Side-chain substitutions in a nanobody designed against a RelE/ParE family toxin

The starting design was a 115-residue nanobody (VHH) that sat with all three CDR loops against a helical surface of its target, a type II toxin-antitoxin system RelE/ParE family toxin from Pseudomonadota. All structures and binding effects described here were computed, not measured.

Target sequence: MLPIVWTETADEDLAVITEYIGENNIGAAERMWHRLRSCVLPLSAHPYLYPISERVPGLREIVAHPNYIILYRVTATSVEIINVVHARRQFPA

Starting nanobody: QLQLVESGGGLVQAGGSMRLSCAASRNVSRALVGWHRQAPGKQRELVAKILVTATEYADSVKGRFTISRDNTKNTVYLQMNSLKVEDTAVYYCAARDFSASETYWGQGTQVTVSS

The predicted pose of the binder on its target:
Amino acid sequence: MLPIVWTETADEDLAVITEYIGENNIGAAERMWHRLRSCVLPLSAHPYLYPISERVPGLREIVAHPNYIILYRVTATSVEIINVVHARRQFPA
Amino acid sequence: QLQLVESGGGLVQAGGSMRLSCAASRNVSRALVGWHRQAPGKQRELVAKILVTATEYADSVKGRFTISRDNTKNTVYLQMNSLKVEDTAVYYCAARDFSASETYWGQGTQVTVSS
């Protein structure tokens, strides 16, 4: 099993999302935080579970919620969570 | 690891005011922080919680209690006004940061409201 490591950038992305939702609804922010943190847990045992990202070369992506995707990579020693981004964010093809 | 220490409890007359403090061992500006209370023989109940700028309160304390945060001191406050005998309880601070799935609890501070 590989340890799951949240990068500083991914933690900041999650903090921004939580703050945005939490301005109006603490319960919704709590549920979204839990959902996003929890959806990566299977990667410890199944690091290649999700497809390679067409948006960001070199990363894999999870559609964690219709509005949010999680970008990650697998290294020799860990699964690294790189970003949590809004699903409508445009990337070069 | 996050440590929480409550202070400010004591004896107060009904109708009085009291402010509780929850000092955190590190920055909690982005944590979900809450105050809970437990009266003798009752289950622990949420009193108030704060996330960033948003606050939520139990119906029994709305309009009387205010939760606030001073990020320069890593401290969360519970201002309790118009206290009632029913507010008598041990008050606990709880926090959950974004990097953990666990809730951290303080040891509690006693509030006793006499008539």
């Amino acid at each position: 099993m590989l340890p799951i490591v949240w990068t500083e950038t991914a933690d900041e992305d999650l903090a921004v999302i939580t703050e945005y939702i939490g301005e109006n609804n603490i319960g919704a922010a709590e549920r979204m935080w839990h959902r996003l943190r929890s959806c990566v847990l299977p990667l410890s045992a199944h690091p290649y579970l999700y497809p390679i990202s067409e948006r960001v070369p070199g990363l894999r992506e999870i559609v964690a919620h219709p509005n949010y995707i999680i970008l990650y990579r697998v290294t020799a020693t860990s699964v690294e969570i790189i970003n949590v981004v809004h699903a409508r964010r445009q990337f070069p093809a | 690891q996050l440590q929480l220490v409550e202070s400010g409890g004591g004896l107060v007359q009904a109708g009085g005011s009291m402010r509780l403090s929850c000092a955190a061992s590190r920055n909690v500006s982005r944590a979900l922080v809450g105050w809970h209370r437990q009266a003798p023989g009752k289950q622990r109940e949420l009193v108030a919680k704060i996330l960033v700028t948003a606050t939520e309160y139990a119906d029994s304390v709305k309009g009387r209690f205010t939760i606030s945060r001073d990020n320069t001191k890593n401290t969360v406050y519970l201002q309790m006004n118009s206290l009632k005998v029913e507010d008598t309880a041990v008050y606990y601070c709880a926090a959950r940061d974004f990097s953990a799935s666990e809730t951290y609890w303080g040891q509690g501070t006693q509030v006793t409201v006499s008539s």

Residues are numbered sequentially along each chain, not by an antibody scheme. In CDR1, R30 formed salt bridges with target E12 and E19, and L32 lay against target E30. In CDR2, K49, L51, A54 and E56 gathered around target I26, with K49 also pairing with E30 and V52 resting on E19. From CDR3, R96 and F98 both reached target W33. Each mutant was built on and compared with the best design so far, called the parent.

The first mutant carried S99A, at a CDR3 serine that only grazed target R37. Predicted affinity was essentially unchanged, and the substitution was not kept. The alanine brushed target D11 and R37, which suggested that the serine hydroxyl had contributed little.

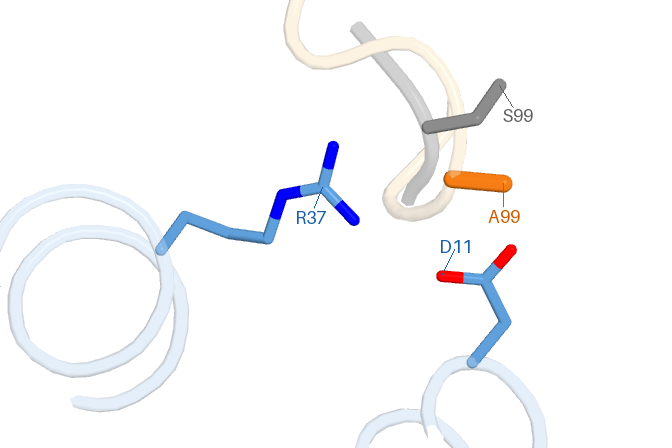
S99A near target D11 and R37, with the old side chain in gray, the new one in orange and target residues in blue. Each close-up shows one of several predicted models, with close polar atoms joined by dashes; a bond that most other predictions lack is treated as absent in the text.

Next door, F98Q replaced a phenylalanine that packed against target T18 and W33 and hydrogen-bonded to W33 through its backbone. This mutant ranked worse. It had no reliable binding pose, but a flexible, polar amide would plausibly be a poor substitute for a flat, nonpolar ring beside a tryptophan.

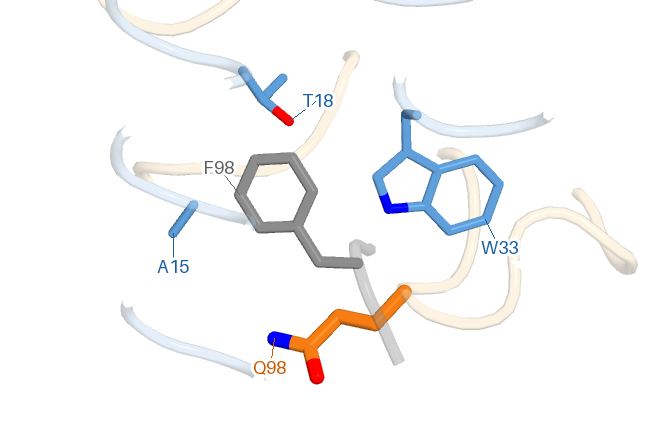
F98Q laid onto the parent's pose, with target A15, T18 and W33.

In CDR2, L51F changed a leucine whose only partner was target I26. Predicted affinity rose, and the mutant became the parent. The phenylalanine kept I26 and also reached target T18, E19 and G22. Glycine has no side chain and leaves a shallow hollow on a helix, which the broad ring probably covered better than leucine had.

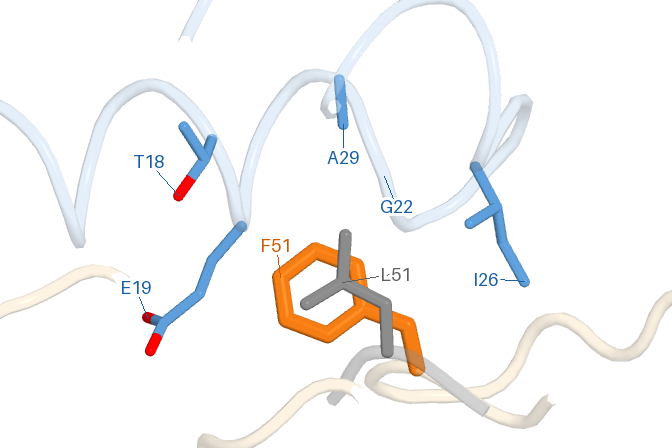
L51F among target T18, E19, G22, I26 and A29.

E56W altered a CDR2 glutamate that leaned on target I26 and hydrogen-bonded to its backbone. The predicted effect was strongly negative. The nanobody could not be placed with confidence, so any explanation is tentative: the large indole may not have fitted where the slender glutamate had approached the target backbone.

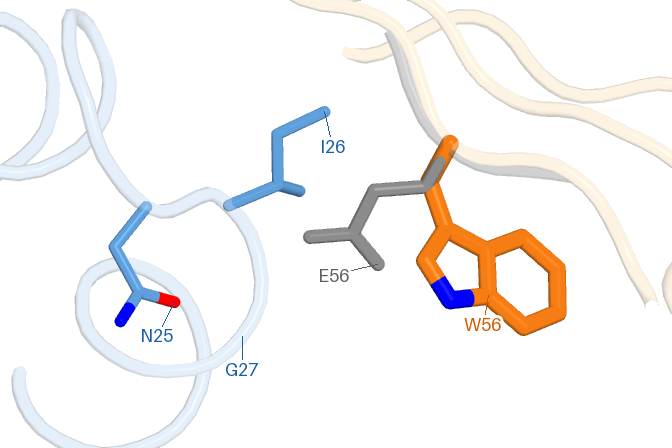
E56W superimposed on the parent's pose, beside target N25, I26 and G27.

F51V exchanged the ring lying across target T18, E19, G22 and I26 for valine. The mutant was predicted to bind far more weakly, and no dependable pose emerged. A short, branched side chain probably could not span that patch, however hydrophobic it was.

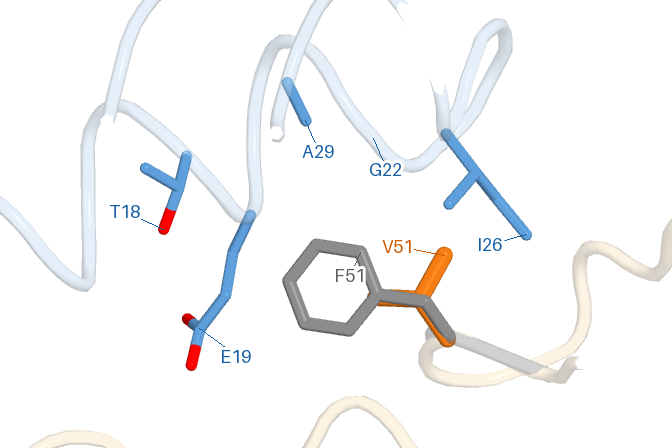
F51V laid onto the parent's pose, with target T18, E19, G22, I26 and A29.

A31Y/F51Y put tyrosines at that same ring position and at a CDR1 alanine with no stable target contact. The pair ranked about level with the parent and was not retained. Y31 found no steady partner. Y51 kept the ring's contacts, added target A29, and hydrogen-bonded to T18 and the backbone of E19. Nearby, nanobody V52 gained contact with target G22, and T53 bonded to the backbone of target E23. These contacts did not explain the flat result, and the effects of the two substitutions could not be separated.

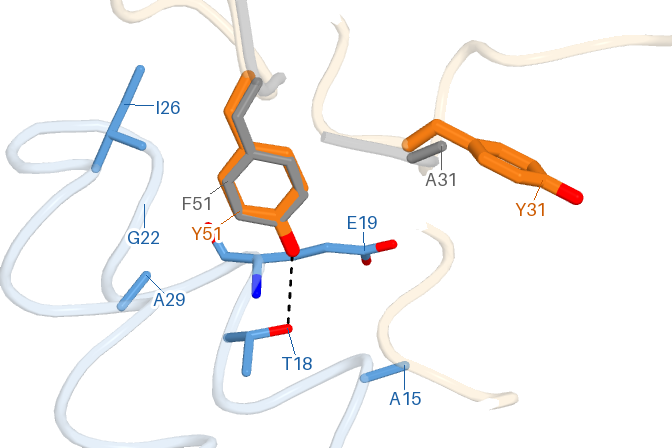
A31Y/F51Y with target A15, T18, E19, G22, I26 and A29.

A54I enlarged a CDR2 alanine that rested on target I26. Predicted affinity fell sharply. With no trustworthy pose to inspect, the likeliest reading was that the loop passed too close to the target here to accommodate a larger, branched side chain.

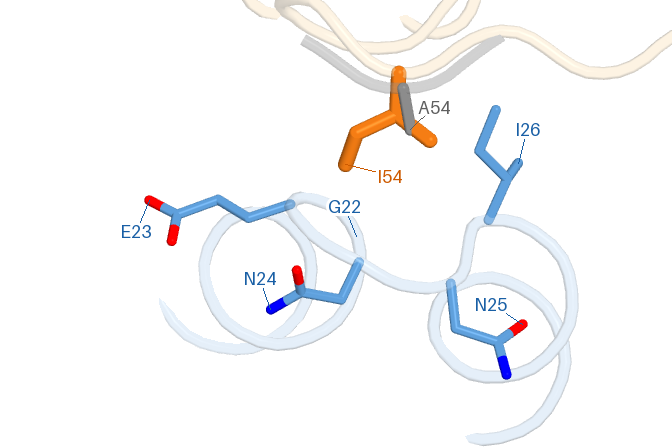
A54I overlaid on the parent's pose, next to target G22 through I26.

V52Y/F98M changed both the valine on target E19 and the phenylalanine that, in this parent, touched target T18, E30 and W33. The combination ranked far worse, and its binding mode was uncertain. Extra bulk at 52, loss of the ring at 98, or both could have been responsible.

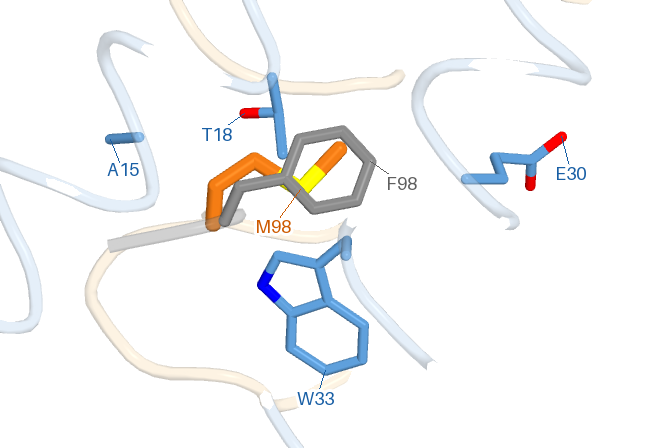
F98M from the double mutant, laid onto the parent's pose near target A15, T18, E30 and W33.

E56L placed leucine where glutamate touched target I26 and bonded to its backbone. This was expected to reduce affinity. The leucine made only glancing contact with I26, although nanobody A54 gained contact with target E23. A leucine side chain cannot hydrogen-bond, and it apparently offered too little packing in exchange, even beside a nonpolar target residue.

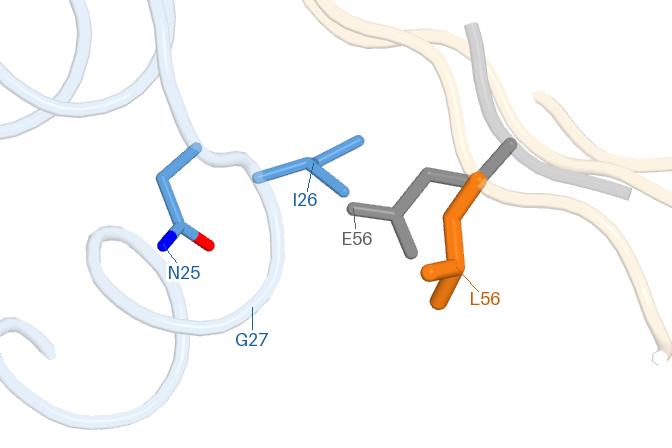
E56L beside target N25, I26 and G27.

In CDR3, R96Y replaced an arginine that formed a salt bridge with target E30. The predicted effect was negative. The tyrosine only skimmed target W33 and H34, while nanobody F51 picked up target A29. The charge pair seemed to have been given up without a firm contact in its place.

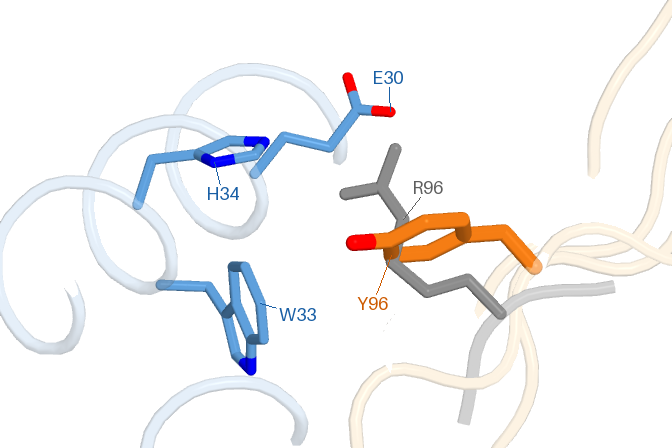
R96Y with target E30, W33 and H34.

F51H/A100L altered the ring over target T18, E19, G22 and I26, along with a CDR3 alanine that lightly touched target W33. Predicted affinity fell steeply, and the complex had no well-defined pose. Histidine is smaller and more polar than phenylalanine and may have suited the patch poorly, but the leucine could also have contributed.

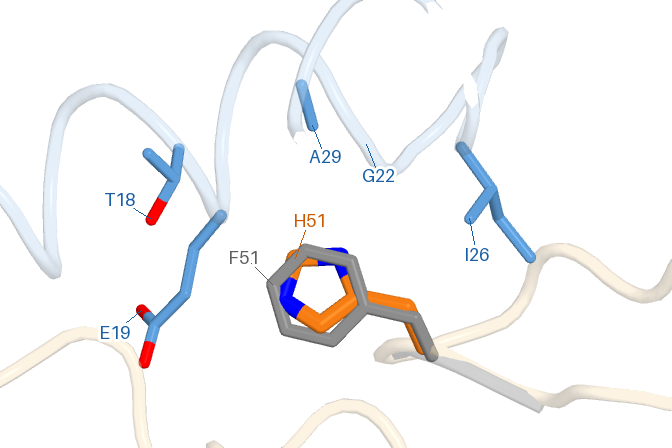
F51H from the double mutant, laid onto the parent's pose with target T18, E19, G22, I26 and A29.

E56Y substituted tyrosine for the glutamate bonded to the backbone of target I26. The mutant ranked far below the parent and could not be positioned reliably. Both aromatic residues had now fared worse here than leucine, suggesting that bulk carried a cost beyond the loss of the glutamate's interactions.

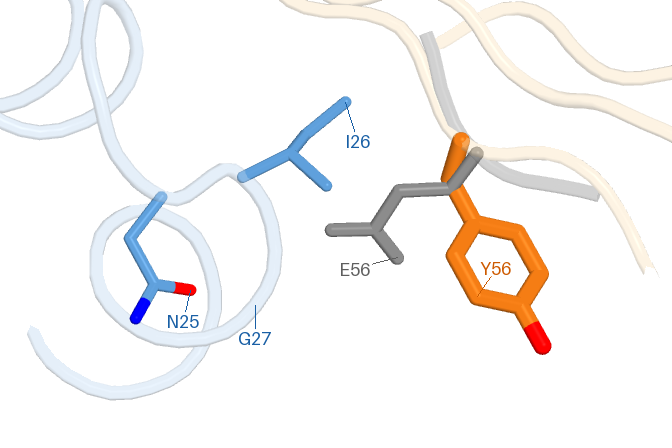
E56Y overlaid on the parent's pose, near target N25, I26 and G27.

F51L/R96M restored the original leucine in place of the ring over target G22 and its neighbours, and replaced the arginine paired with target E30. Together they were expected to reduce affinity greatly. No convincing pose was found. Leucine had already ranked below phenylalanine at 51, and losing the salt bridge may have added to the cost.

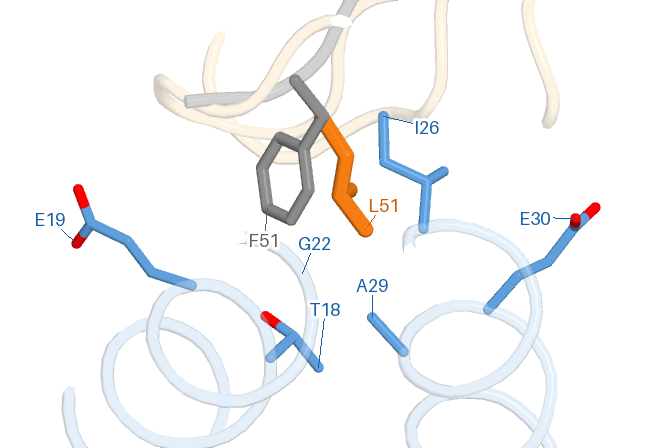
F51L from the double mutant, laid onto the parent's pose with target T18, E19, G22, I26, A29 and E30.

R96F/S99A changed the same arginine, partner to target E30, and a serine that in this parent just reached target D11. The mutant was predicted to bind more tightly, and both substitutions were carried forward. F96 packed against target W33, while A99 grazed D11 and R37. Elsewhere, nanobody F51 gained target A29, T53 bonded to the backbone of target E23, and S101 bonded to target R37.

Since S99A alone had been neutral in the starting design, F96 was the likelier contributor, though it was never tested alone. Packing on the tryptophan may have repaid the lost salt bridge, whereas tyrosine's extra hydroxyl had perhaps kept its ring from settling in the same way.

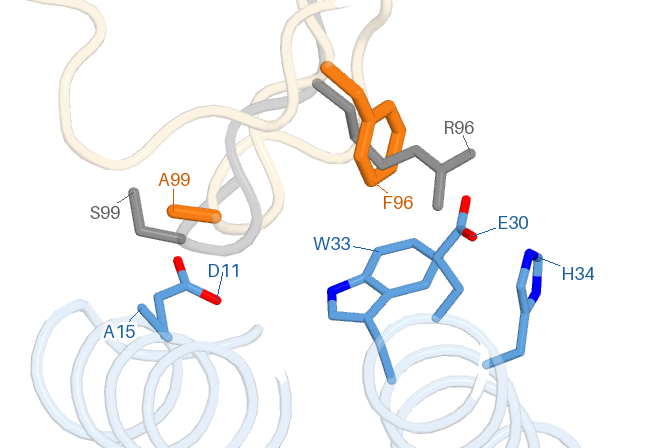
R96F/S99A with target D11, A15, E30, W33 and H34.

On this new parent, F51Y added a hydroxyl to the ring covering target T18, E19, G22, I26 and A29. The predicted effect was positive, and the mutant took over as parent. Y51 lost A29 but kept the other contacts and hydrogen-bonded to target T18 and the backbone of E19, while nanobody F98 gained packing on target T18 and E30. The hydroxyl probably anchored a ring that already fitted. Those same bonds had brought no net gain in A31Y/F51Y, so either Y31 had offset them or their value depended on the altered CDR3.

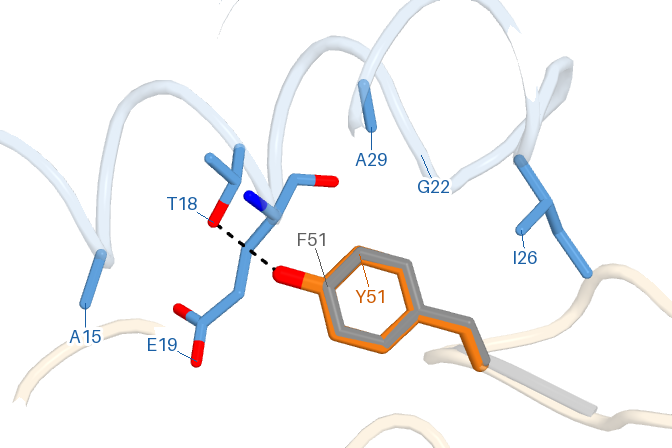
F51Y among target A15, T18, E19, G22, I26 and A29.

A100T changed a CDR3 alanine that now had no persistent target contact. Predicted affinity stayed about the same, and the parent was retained. The threonine found no steady partner either, consistent with a position where a small change hardly affected the interface.

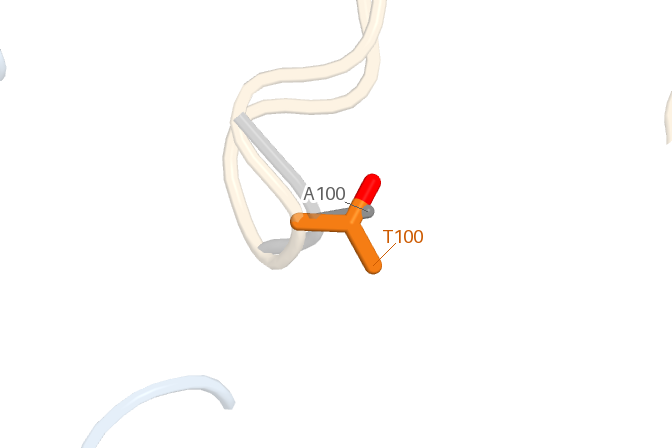
A100T, with no target residue close enough to be drawn.

In CDR1, R30H replaced the arginine that bridged target E12 and E19. The mutant was predicted to bind more weakly. Histidine touched and hydrogen-bonded to E19 but made neither salt bridge. Being shorter and mostly uncharged at neutral pH, it presumably could not serve two glutamates set two helical turns apart.

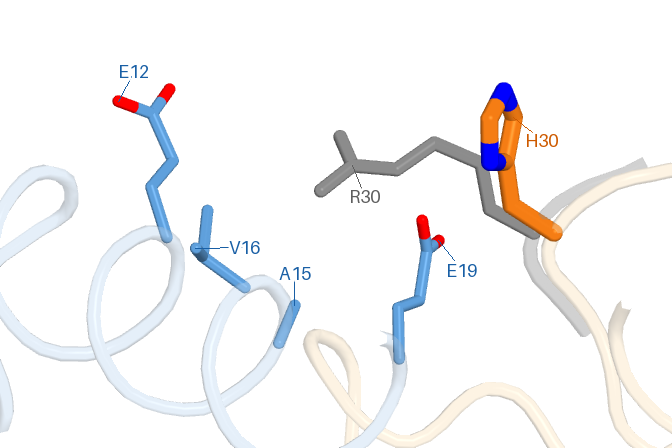
R30H facing target E12, A15, V16 and E19.

E56D/A100T shortened the glutamate, which in this parent lay against target I26 without its earlier hydrogen bond, and again changed the alanine that lacked a steady contact. The predicted effect was neutral, and neither substitution was kept. D56 scarcely reached I26, and T100 had no lasting contact. As A100T alone had been neutral, aspartate appeared to be tolerated, perhaps because it kept the charge without adding bulk.

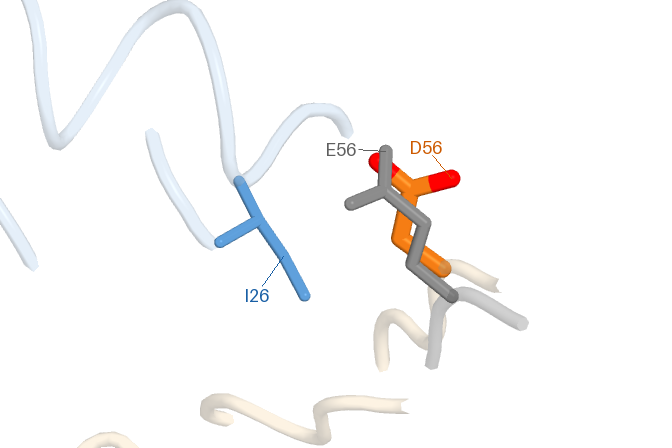
E56D from the double mutant, beside target I26.

F96L put leucine in place of the ring resting on target W33. Predicted affinity fell, so phenylalanine stayed. The leucine made no stable contact with the target, suggesting that hydrophobic character alone was insufficient without the ring's reach and flat face.

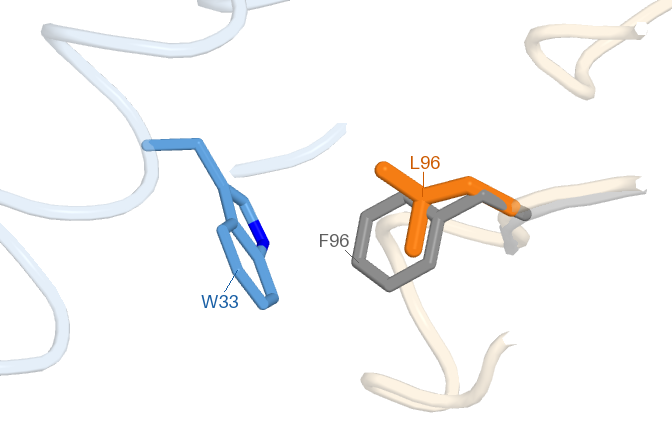
F96L next to target W33.

The best design overall carried L51Y/R96F/S99A relative to the start. It ranked far better than the starting nanobody, and its interface was predicted with confidence.

Best design: QLQLVESGGGLVQAGGSMRLSCAASRNVSRALVGWHRQAPGKQRELVAKIYVTATEYADSVKGRFTISRDNTKNTVYLQMNSLKVEDTAVYYCAAFDFAASETYWGQGTQVTVSS

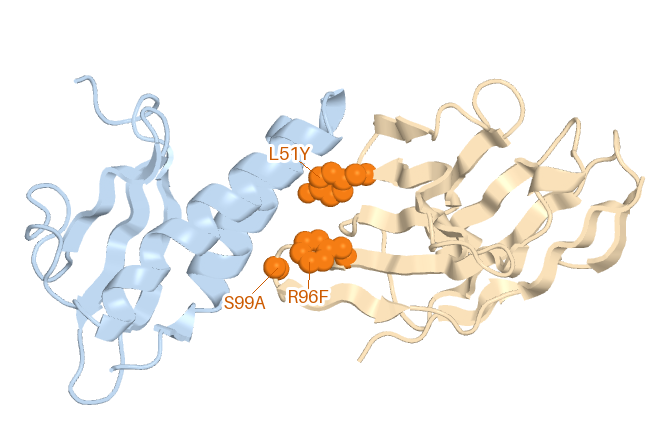
The whole final complex, with the target in pale blue, the nanobody in pale orange and the side chains that differ from the start as orange spheres.

Against this target, the predictions favored aromatic rings on two patches. At nanobody position 51, tyrosine did best in the final context, covering the surface around target G22 and bonding to T18 and the E19 backbone, with phenylalanine next. At 96 and 98, phenylalanines against target W33 were preferred. The acidic pair E12 and E19 was better served by arginine than histidine at nanobody position 30. Beside target I26, the predictions favored a small residue at 54 and an acidic one at 56. Nanobody L32 and K49 also contacted target I26 and E30 in the best design but were never varied, while small changes at 99 and 100 made little difference on their own.

The predictions argued against added bulk at 54, leucine or aromatic residues at 56, smaller aliphatic residues at 51, glutamine at 98, and tyrosine or leucine at 96. Giving up a salt bridge was favored only in the mutant where phenylalanine came to rest on target W33.